# Antibody substitutions against a TusA family sulfurtransferase

Our target is a bacterial sulfurtransferase TusA family protein, whose residues I write without a prefix: MKPKADHYLDLRGIIPPISLLKVTQMFREMKPNEILEILGRDPDTRTDMFKILPDFAYDLIVMEEMEQDASYRVQVKKRTDIRNK

Our starting antibody Fv has heavy (H:) and light (L:) chains, each numbered sequentially: VH: QVQLVQSGSELKKPGASVRISCKASGYSITDSGMNWVRQAPGQGLEWMGWIYADAGEATYAQAFTGRFVFSLDTSVNTAYLQINSLEAGDTAVYYCARLDKELGRALAYWGQGTLVTVSS VL: QSALTQPPSASGSPGQSVTISCTGTSSEIGSFFFLSWYQQHPGSAPKLIIYEVSKRPSGVPDRFSGSKSGNTASLTVSGLQAEDEADYYCSSLAINNRWVFGGGTKLTVL

Predicted complex (target, then binder):
Amino acid sequence: MKPKADHYLDLRGIIPPISLLKVTQMFREMKPNEILEILGRDPDTRTDMFKILPDFAYDLIVMEEMEQDASYRVQVKKRTDIRNK
Amino acid sequence: QVQLVQSGSELKKPGASVRISCKASGYSITDSGMNWVRQAPGQGLEWMGWIYADAGEATYAQAFTGRFVFSLDTSVNTAYLQINSLEAGDTAVYYCARLDKELGRALAYWGQGTLVTVSS
Amino acid sequence: QSALTQPPSASGSPGQSVTISCTGTSSEIGSFFFLSWYQQHPGSAPKLIIYEVSKRPSGVPDRFSGSKSGNTASLTVSGLQAEDEADYYCSSLAINNRWVFGGGTKLTVL
Repeated sequence: MKPKADHYLDLRGIIPPISLLKVTQMFREMKPNEILEILGRDPDTRTDMFKILPDFAYDLIVMEEMEQDASYRVQVKKRTDIRNK
Repeated sequence: QVQLVQSGSELKKPGASVRISCKASGYSITDSGMNWVRQAPGQGLEWMGWIYADAGEATYAQAFTGRFVFSLDTSVNTAYLQINSLEAGDTAVYYCARLDKELGRALAYWGQGTLVTVSS
Repeated sequence: QSALTQPPSASGSPGQSVTISCTGTSSEIGSFFFLSWYQQHPGSAPKLIIYEVSKRPSGVPDRFSGSKSGNTASLTVSGLQAEDEADYYCSSLAINNRWVFGGGTKLTVL
């Protein structure tokens, strides 16, 4: 059963610099334990988003690739930032 | 050049503790942290977990919660693996390894390994 | 027991091609977003030879190639040489920021 996300981003058809900006802006504004679902098509943007997010700041809970068009669906759950405590 | 140099082999009795060091050069361990991987004699690789310096937290694979403790000393750019209450089944080569985000977050850099032998 | 299943052994003659499979057996593995292959000779640390399913790090010969289909990734070693005799491991990111290794495949060159 798929978890419901608190936030959704559809990056299909959006150019990579704007896609990465949207991901970083949404992630910064999320509260702890909120889930962001990202739907995209560009594999380079998929790779790059995981380079720009801090490794310890989220849990990766869904990683799916759709067979028919190679689109992807990702869910990340924001962790509590322990350094700020 | 990224380089990971581990401490030498250890021979221990059951019930003892051991601490393996992994000194990094060519980068700061605050930037990437450290992964630990076990390989028992004649067996495959097992990911044990990882630690990030900035958060001060470790994530342990399920099989390695309890007796295994990761730590970092950023002042000497060194990661540590401590194994408490050693058992014969802890006999293995232990590797430190660093991921590279530019290489798909794969473990691109490995220490030479440290053999720990637990024998009565 | 591993969420990634590999055959325990593979073999071939010099000049032939050999393919080693790596099959995800758990929903926690997902779609192999971050799948890599490692080569390990006896007495040595593993060496990264493939990342992101099919990409080679600098210095890895192009006779090593990777691919995937469904929940199975494949490493192909073409033009087999004696020094290719080693153990080969796949590894993938699993959910909750965990990594998993396959059980390994011993490749023998005749």

Every structure and outcome here reflects how a prediction model sees the interface, and none is a laboratory measurement.

## Trial 1: H:Y52P+L:S31Y+L:F33N

We begin with three substitutions. H:Y52, in CDR-H2, rests against F56. In CDR-L1, L:S31 hydrogen-bonds to the backbone of M63 and E65, while L:F33 nestles among R46, M63, E64 and V74.

The modeled complex suggests that this combination greatly loosens binding, and no reliable pose emerges. Removing two aromatic rings plausibly costs a lot of packing, but we cannot single out one substitution. The starting design remains our parent sequence.

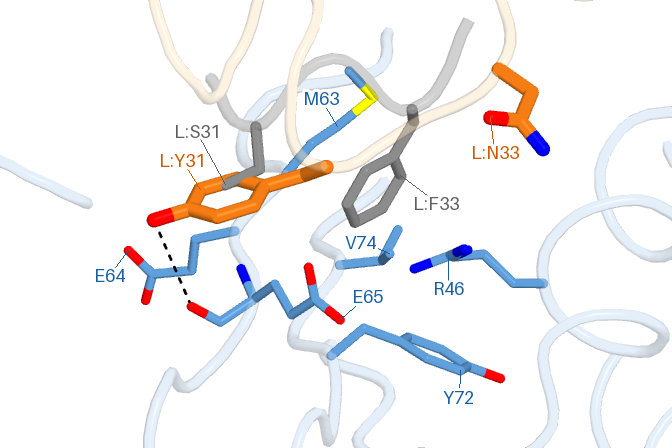
L:S31Y+L:F33N near R46, M63, E64 and E65, with old side chains in gray, new ones in orange and target residues in blue. These views use one predicted model apiece and draw its polar contacts as dashes; the description keeps to bonds found in a majority of the models.

## Trial 2: H:R105G

H:R105 sits in CDR-H3 and only grazes F50, D55 and Y58.

The glycine variant is predicted to bind far worse, with no dependable placement on the target, so we discard it. Such faint contacts don't explain the loss. Perhaps arginine supports the loop's shape, which flexible glycine would hold poorly.

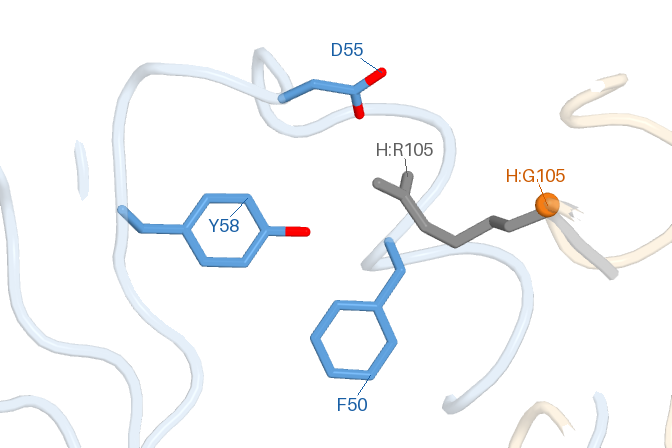
H:R105G, laid onto the earlier design's pose, beside F50, D55 and Y58.

## Trial 3: H:Y52N+L:F34V+L:N96W

H:Y52 touches F56, and L:F34 in CDR-L1 lies against the helical residue F50. In CDR-L3, L:N96 pairs backbone to backbone with L60, on a target strand.

Per the model, these substitutions probably lower affinity sharply. The pose is uncertain, and the parent sequence stays. Either lost ring, or the added bulk of tryptophan, could be responsible.

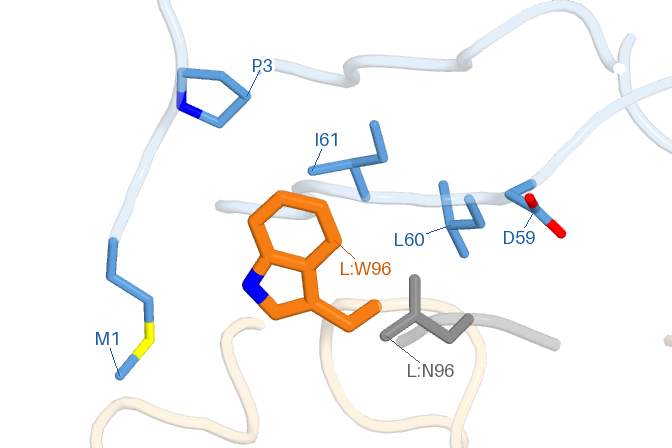
L:N96W with D59, L60 and I61.

## Trial 4: H:R105E+L:F33M+L:N97E

Here we replace the lightly contacting H:R105, the ring of L:F33 beside R46 and M63, and L:N97, which hydrogen-bonds from CDR-L3 to the Y58 backbone.

With these changes, the complex is expected to be much less stable, and the model cannot settle on a pose. Glutamates near D55 and D59 might be repelled, though that is only one possibility. We keep none of them.

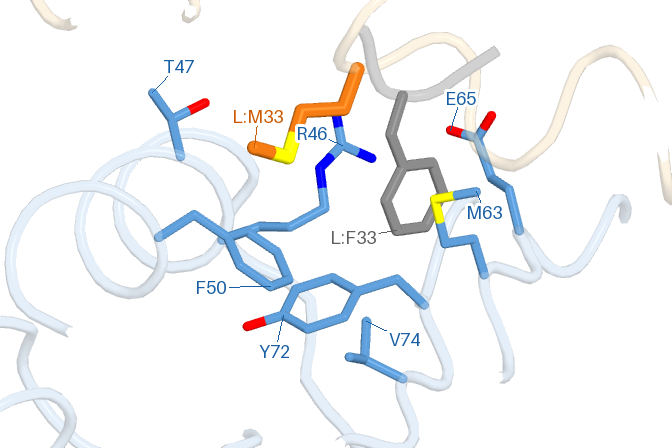
L:F33M, laid onto the earlier design's pose, near R46, F50, M63 and V74.

## Trial 5: L:F33V

Now L:F33 changes alone. Its ring spans R46 on the helix and M63, E64 and V74 on the strands.

The modeled complex suggests that valine loosens binding relative to the parent sequence, which we retain. Valine still reaches R46 and M63 but loses E64 and V74, and L:S31 gives up its hydrogen bonds to the target backbone. A short, branched side chain apparently underfills this site.

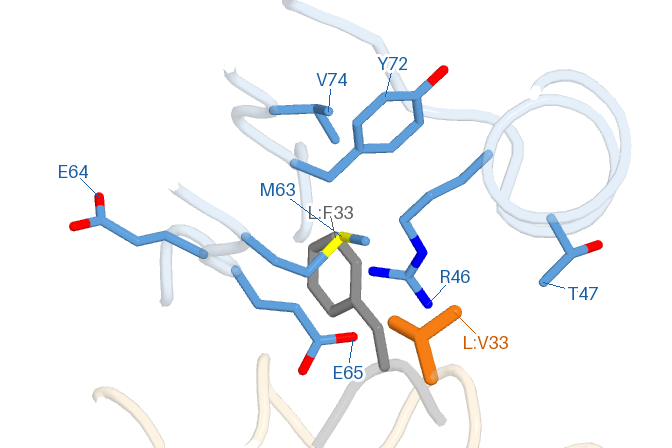
L:F33V among R46, M63, E64 and V74.

## Trial 6: L:F33Y

This substitution adds a hydroxyl to the same ring, between R46, M63, E64 and V74.

The tyrosine variant probably binds worse in the model, and we leave it behind. It gains hydrogen bonds to T47, and H:K101 gains one to the L53 backbone. Yet the E64 and V74 contacts disappear, along with those same L:S31 hydrogen bonds. I infer that the hydroxyl draws the ring toward the helix at the expense of the strands.

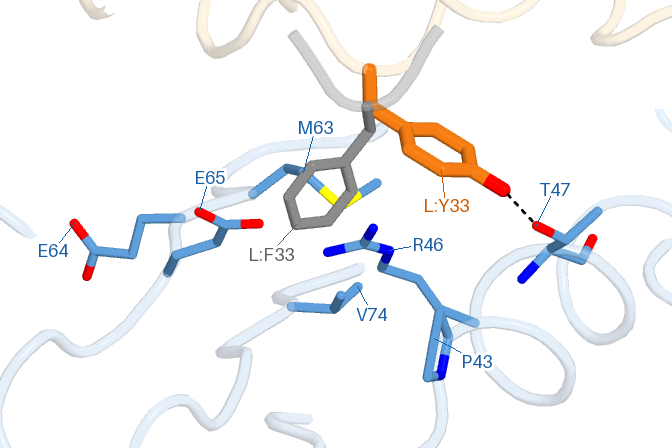
L:F33Y with R46, T47, M63 and V74.

## Trial 7: H:T59W

H:T59, in CDR-H2, just brushes the target's loop residue R79.

Per the model, tryptophan probably leaves affinity about where it was. It finds no lasting contact, so its large surface seems to go unused. We stay with threonine.

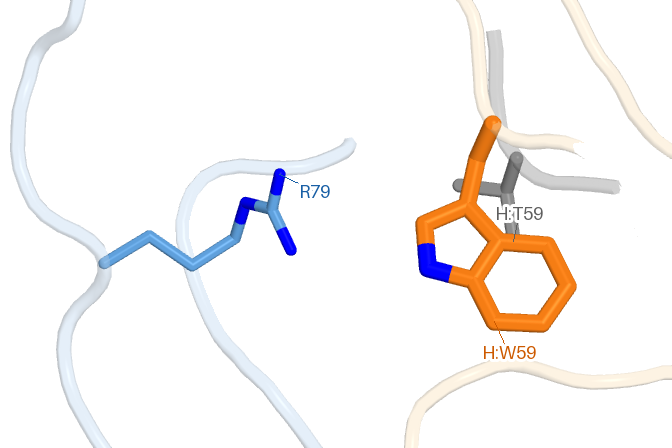
H:T59W near R79.

## Trial 8: H:D54G

H:D54, also in CDR-H2, forms a salt bridge with R83 near the target's C-terminus.

With glycine here, the complex is predicted to be more stable. The salt bridge goes, but H:G54 pairs backbone to backbone with I82, while H:Y52 and the H:T30 backbone gain hydrogen bonds to R83. Glycine's small size and conformational freedom probably let the loops fit together, which would outweigh the lost charge pair. This variant becomes the parent sequence.

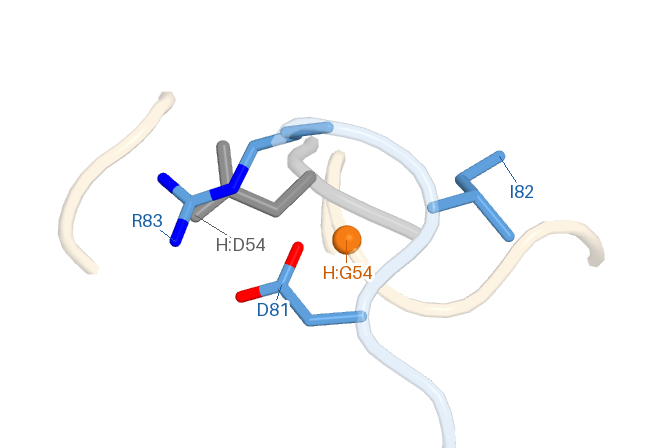
H:D54G with D81, I82 and R83, the old binder laid onto the new pose.

## Trial 9: H:L99R+L:I95V+L:N96Y

H:L99 in CDR-H3 leans on F56. In CDR-L3, L:I95 touches I61, and L:N96 makes its backbone hydrogen bond with L60.

The modeled complex suggests that this trio tightens binding, and we carry all three forward. H:R99 keeps F56 and adds a salt bridge to D55. L:V95 touches both L60 and I61, while L:Y96 preserves the backbone bond and lays its ring against D59 and I61. Elsewhere, H:S32 hydrogen-bonds to D55 and H:R105 settles against Y58. Charge pairing and fuller coverage of the strand could both help; this trial cannot separate them.

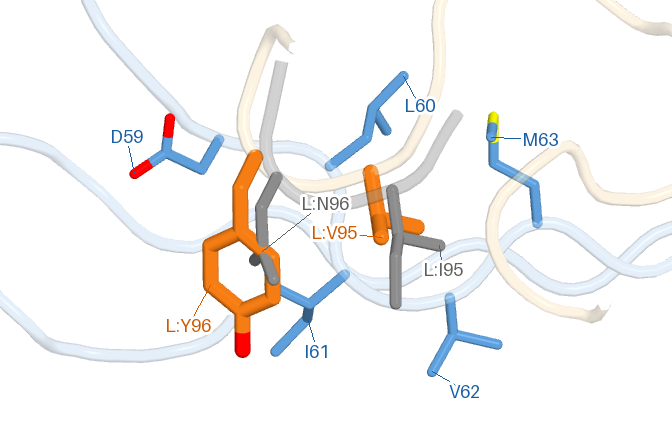
L:I95V+L:N96Y along D59, L60 and I61.

## Trial 10: H:G54D

We return aspartate to the position where H:G54 bonds with the I82 backbone.

The aspartate variant is predicted to bind worse. It merely skims I82 and R83, without recovering its salt bridge. The hydrogen bonds from H:T30 and H:Y52 to R83 vanish, as does that from H:S32 to D55. This supports the idea that glycine permits the whole local arrangement, and glycine stays.

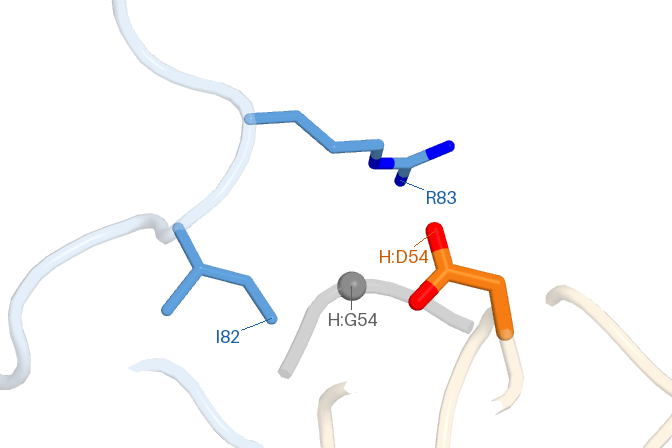
H:G54D beside I82 and R83, the old binder laid onto the new pose.

## Trial 11: H:G33N+H:G54A+H:R105Y

H:G33 in CDR-H1 hardly reaches F56, H:G54 bonds to I82, and H:R105 both hydrogen-bonds to and rests against Y58.

Per the model, the combination probably lowers affinity a great deal, so we reject it. There are new contacts: H:N33 meets F56, H:Y105 engages F50 while still bonding to Y58, and H:E57 pairs with R79. But H:A54 loses the I82 bond, and the same neighboring hydrogen bonds disappear as with aspartate. Even a methyl group may be too much there, although alanine is not tested alone.

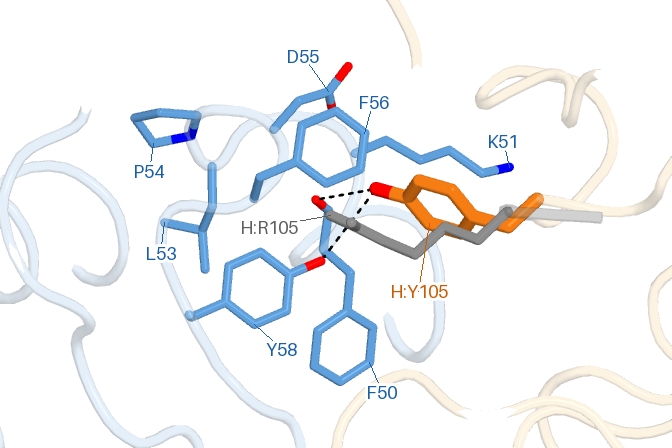
H:R105Y near F50, D55 and Y58.

## Trial 12: L:F33Y

We try tyrosine in the current parent sequence, where L:F33 still contacts R46, M63, E64 and V74.

Given this substitution, the modeled complex is far less stable, with no trustworthy pose. We have no new contacts to interpret, but tyrosine now fares poorly in two backgrounds, suggesting that the hydroxyl suits this site badly. Phenylalanine stays.

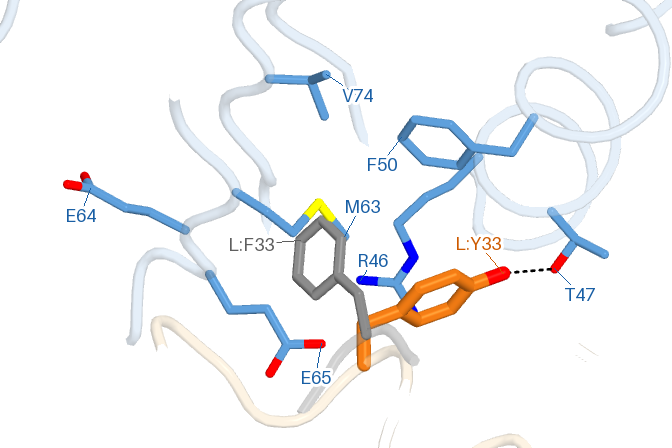
L:F33Y near R46, T47, M63 and V74.

## Trial 13: L:N97L

In the parent sequence, L:N97 hydrogen-bonds to both the Y58 backbone and D59.

The prediction suggests that leucine greatly loosens binding, leaving the pose unresolved. Leucine is similar in size, but its side chain cannot make hydrogen bonds. The polar amide therefore looks important at this end of the strand, and we keep it.

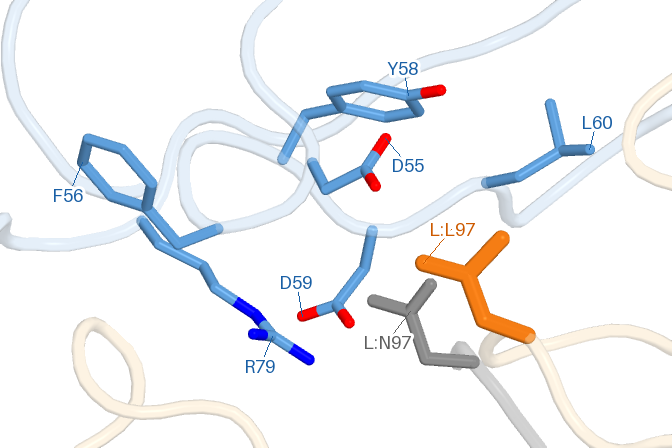
L:N97L beside Y58, D59 and L60.

## Trial 14: H:W50D+L:F33W+L:N97R

H:W50 in CDR-H2 presses against F56, L:F33 fills its site by R46 and M63, and L:N97 bonds to Y58 and D59.

This variant probably binds much worse, according to the model, and is dropped. L:W33 spreads onto F50 and Y72 and hydrogen-bonds to E65, while L:R97 trades the Y58 bond for a salt bridge with D59. H:D50, however, makes no sustained contact, and the heavy chain loses interactions with D55 and R83. Uncovering F56 may be costly, but any of the three substitutions could contribute.

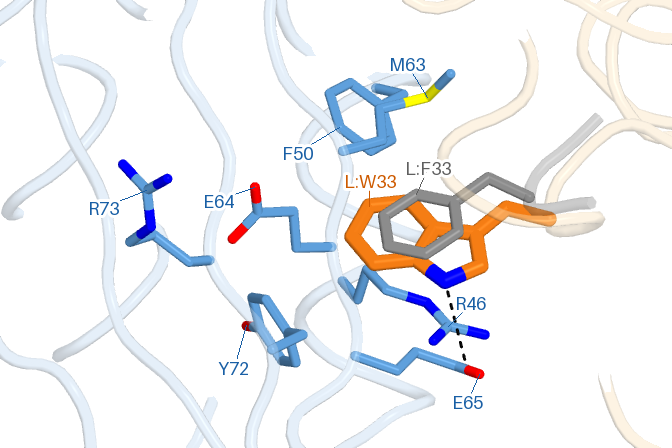
L:F33W among R46, F50, M63, E65 and Y72.

## Trial 15: H:G54Y+H:K101R+L:Y96Q

H:G54 pairs with I82. H:K101, in CDR-H3, lies along K51 and bonds to the K51 and L53 backbone, while L:Y96 covers D59 and I61.

Per the model, these substitutions probably reduce affinity severely, so the parent sequence stands. H:R101 reproduces lysine's contacts. L:Q96 keeps the backbone bond to L60 but loses the ring's packing. CDR-H2 rearranges to form backbone bonds with D81 and R83, while H:T30, H:S32 and H:Y52 lose their hydrogen bonds. I suspect positions H:54 and L:96, though neither is isolated here.

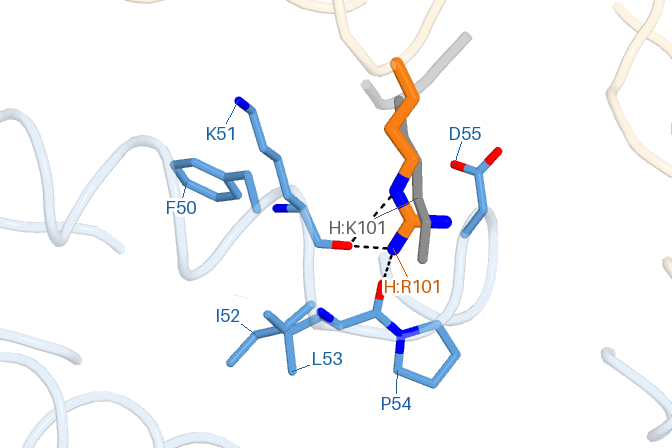
H:K101R near K51, L53 and D55.

## Trial 16: H:R99F+L:S31N+L:A94R

H:R99 pairs with D55 and touches F56. L:S31 sits against E65 and bonds to its backbone, and L:A94 in CDR-L3 grazes M63.

Once these three are made, the complex is expected to be less stable. H:F99 touches D55 and F56 without a salt bridge, although H:K101 now supplies one. L:N31 bonds to the M63 backbone instead of E65, and L:R94 adds little. Contacts from H:S32, H:A53 and H:R105 also fade. The cause is unclear, and we adopt none of the changes.

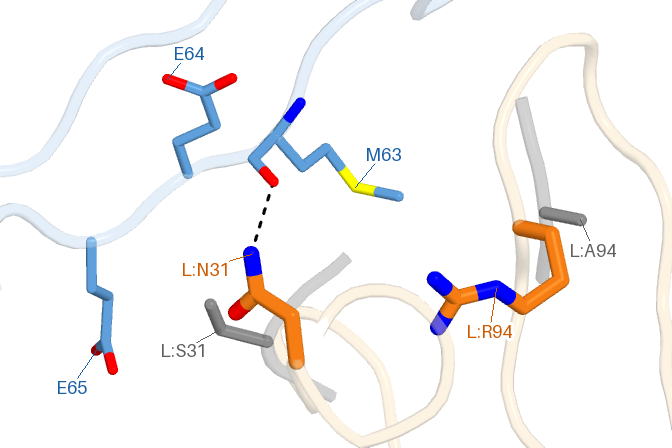
L:S31N+L:A94R beside M63, E64 and E65.

## Trial 17: H:R99L

This substitution alone restores leucine where H:R99 touches F56 and forms its salt bridge with D55.

The modeled complex suggests that binding is essentially unchanged. Leucine lies against both residues, though H:R105 loses its packing with Y58. So the salt bridge seems dispensable, and the gain in trial 9 probably owes more to L:I95V+L:N96Y. With no clear difference, arginine stays.

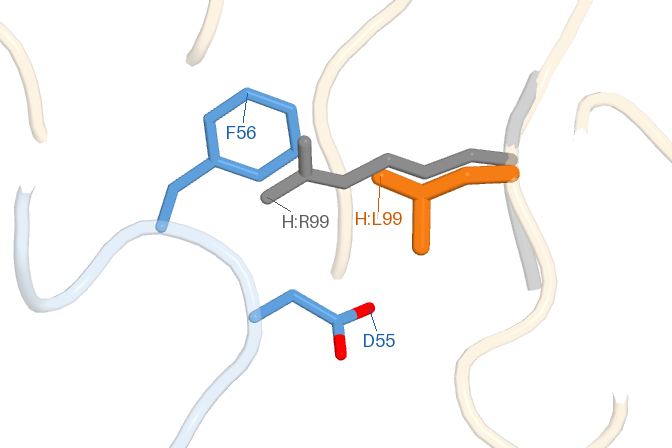
H:R99L with D55 and F56.

## Trial 18: H:G33Y+H:G54D+L:I29F

H:G33 lies at the fringe of F56, H:G54 bonds to I82, and L:I29 in CDR-L1 makes only slight contact with M63.

The variant is predicted to bind far worse and has no convincing pose, so we set it aside. Aspartate at H:54 is already unfavorable alone, and the two added rings may also crowd their loops.

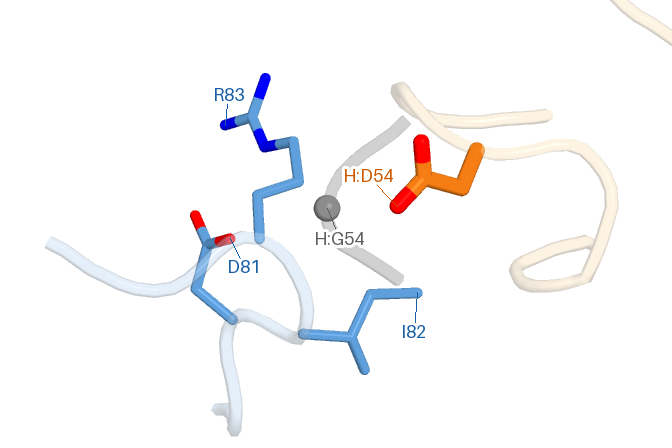
H:G54D, laid onto the earlier design's pose, near D81, I82 and R83.

## What this target wants from a binder

Our best design comes from trial 9 and carries H:D54G+H:L99R+L:I95V+L:N96Y: VH: QVQLVQSGSELKKPGASVRISCKASGYSITDSGMNWVRQAPGQGLEWMGWIYAGAGEATYAQAFTGRFVFSLDTSVNTAYLQINSLEAGDTAVYYCARRDKELGRALAYWGQGTLVTVSS VL: QSALTQPPSASGSPGQSVTISCTGTSSEIGSFFFLSWYQQHPGSAPKLIIYEVSKRPSGVPDRFSGSKSGNTASLTVSGLQAEDEADYYCSSLAVYNRWVFGGGTKLTVL

It is predicted to bind far better than the starting design, with moderate confidence in the modeled interface.

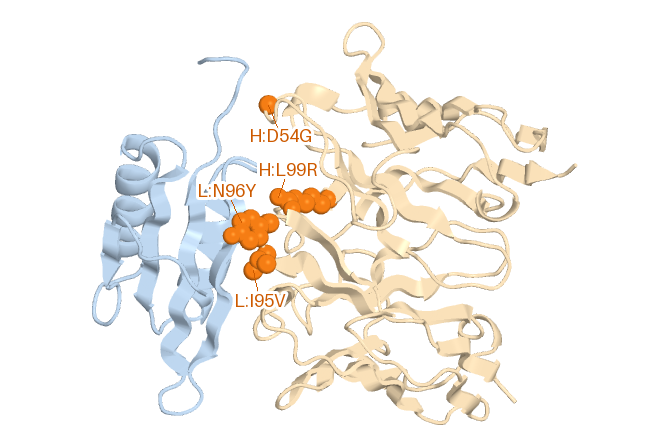
The whole final complex, with the target in pale blue, the binder in pale orange and side chains that differ from the start as orange spheres.

For the light chain, the predictions favor phenylalanine at L:33, between R46, M63 and V74, and asparagine at L:97, bonding to Y58 and D59. They also favor L:V95 with L:Y96 along D59 to I61, as a pair whose separate contributions are unknown.

For the heavy chain, they favor glycine at H:54, meeting the I82 backbone while its neighbors hold R83, and keeping arginine at H:105 beside Y58. H:99 accepts either arginine or leucine. H:W50 and H:Y52 cover F56, and L:F34 covers F50; retaining these rings looks prudent, though they are only changed in combinations.

The predictions argue against valine or tyrosine at L:33, leucine at L:97, glycine at H:105 and a side chain at H:54, most clearly aspartate. On this surface, they reward a close fit to the target's backbone and hydrophobic patches more consistently than an added salt bridge.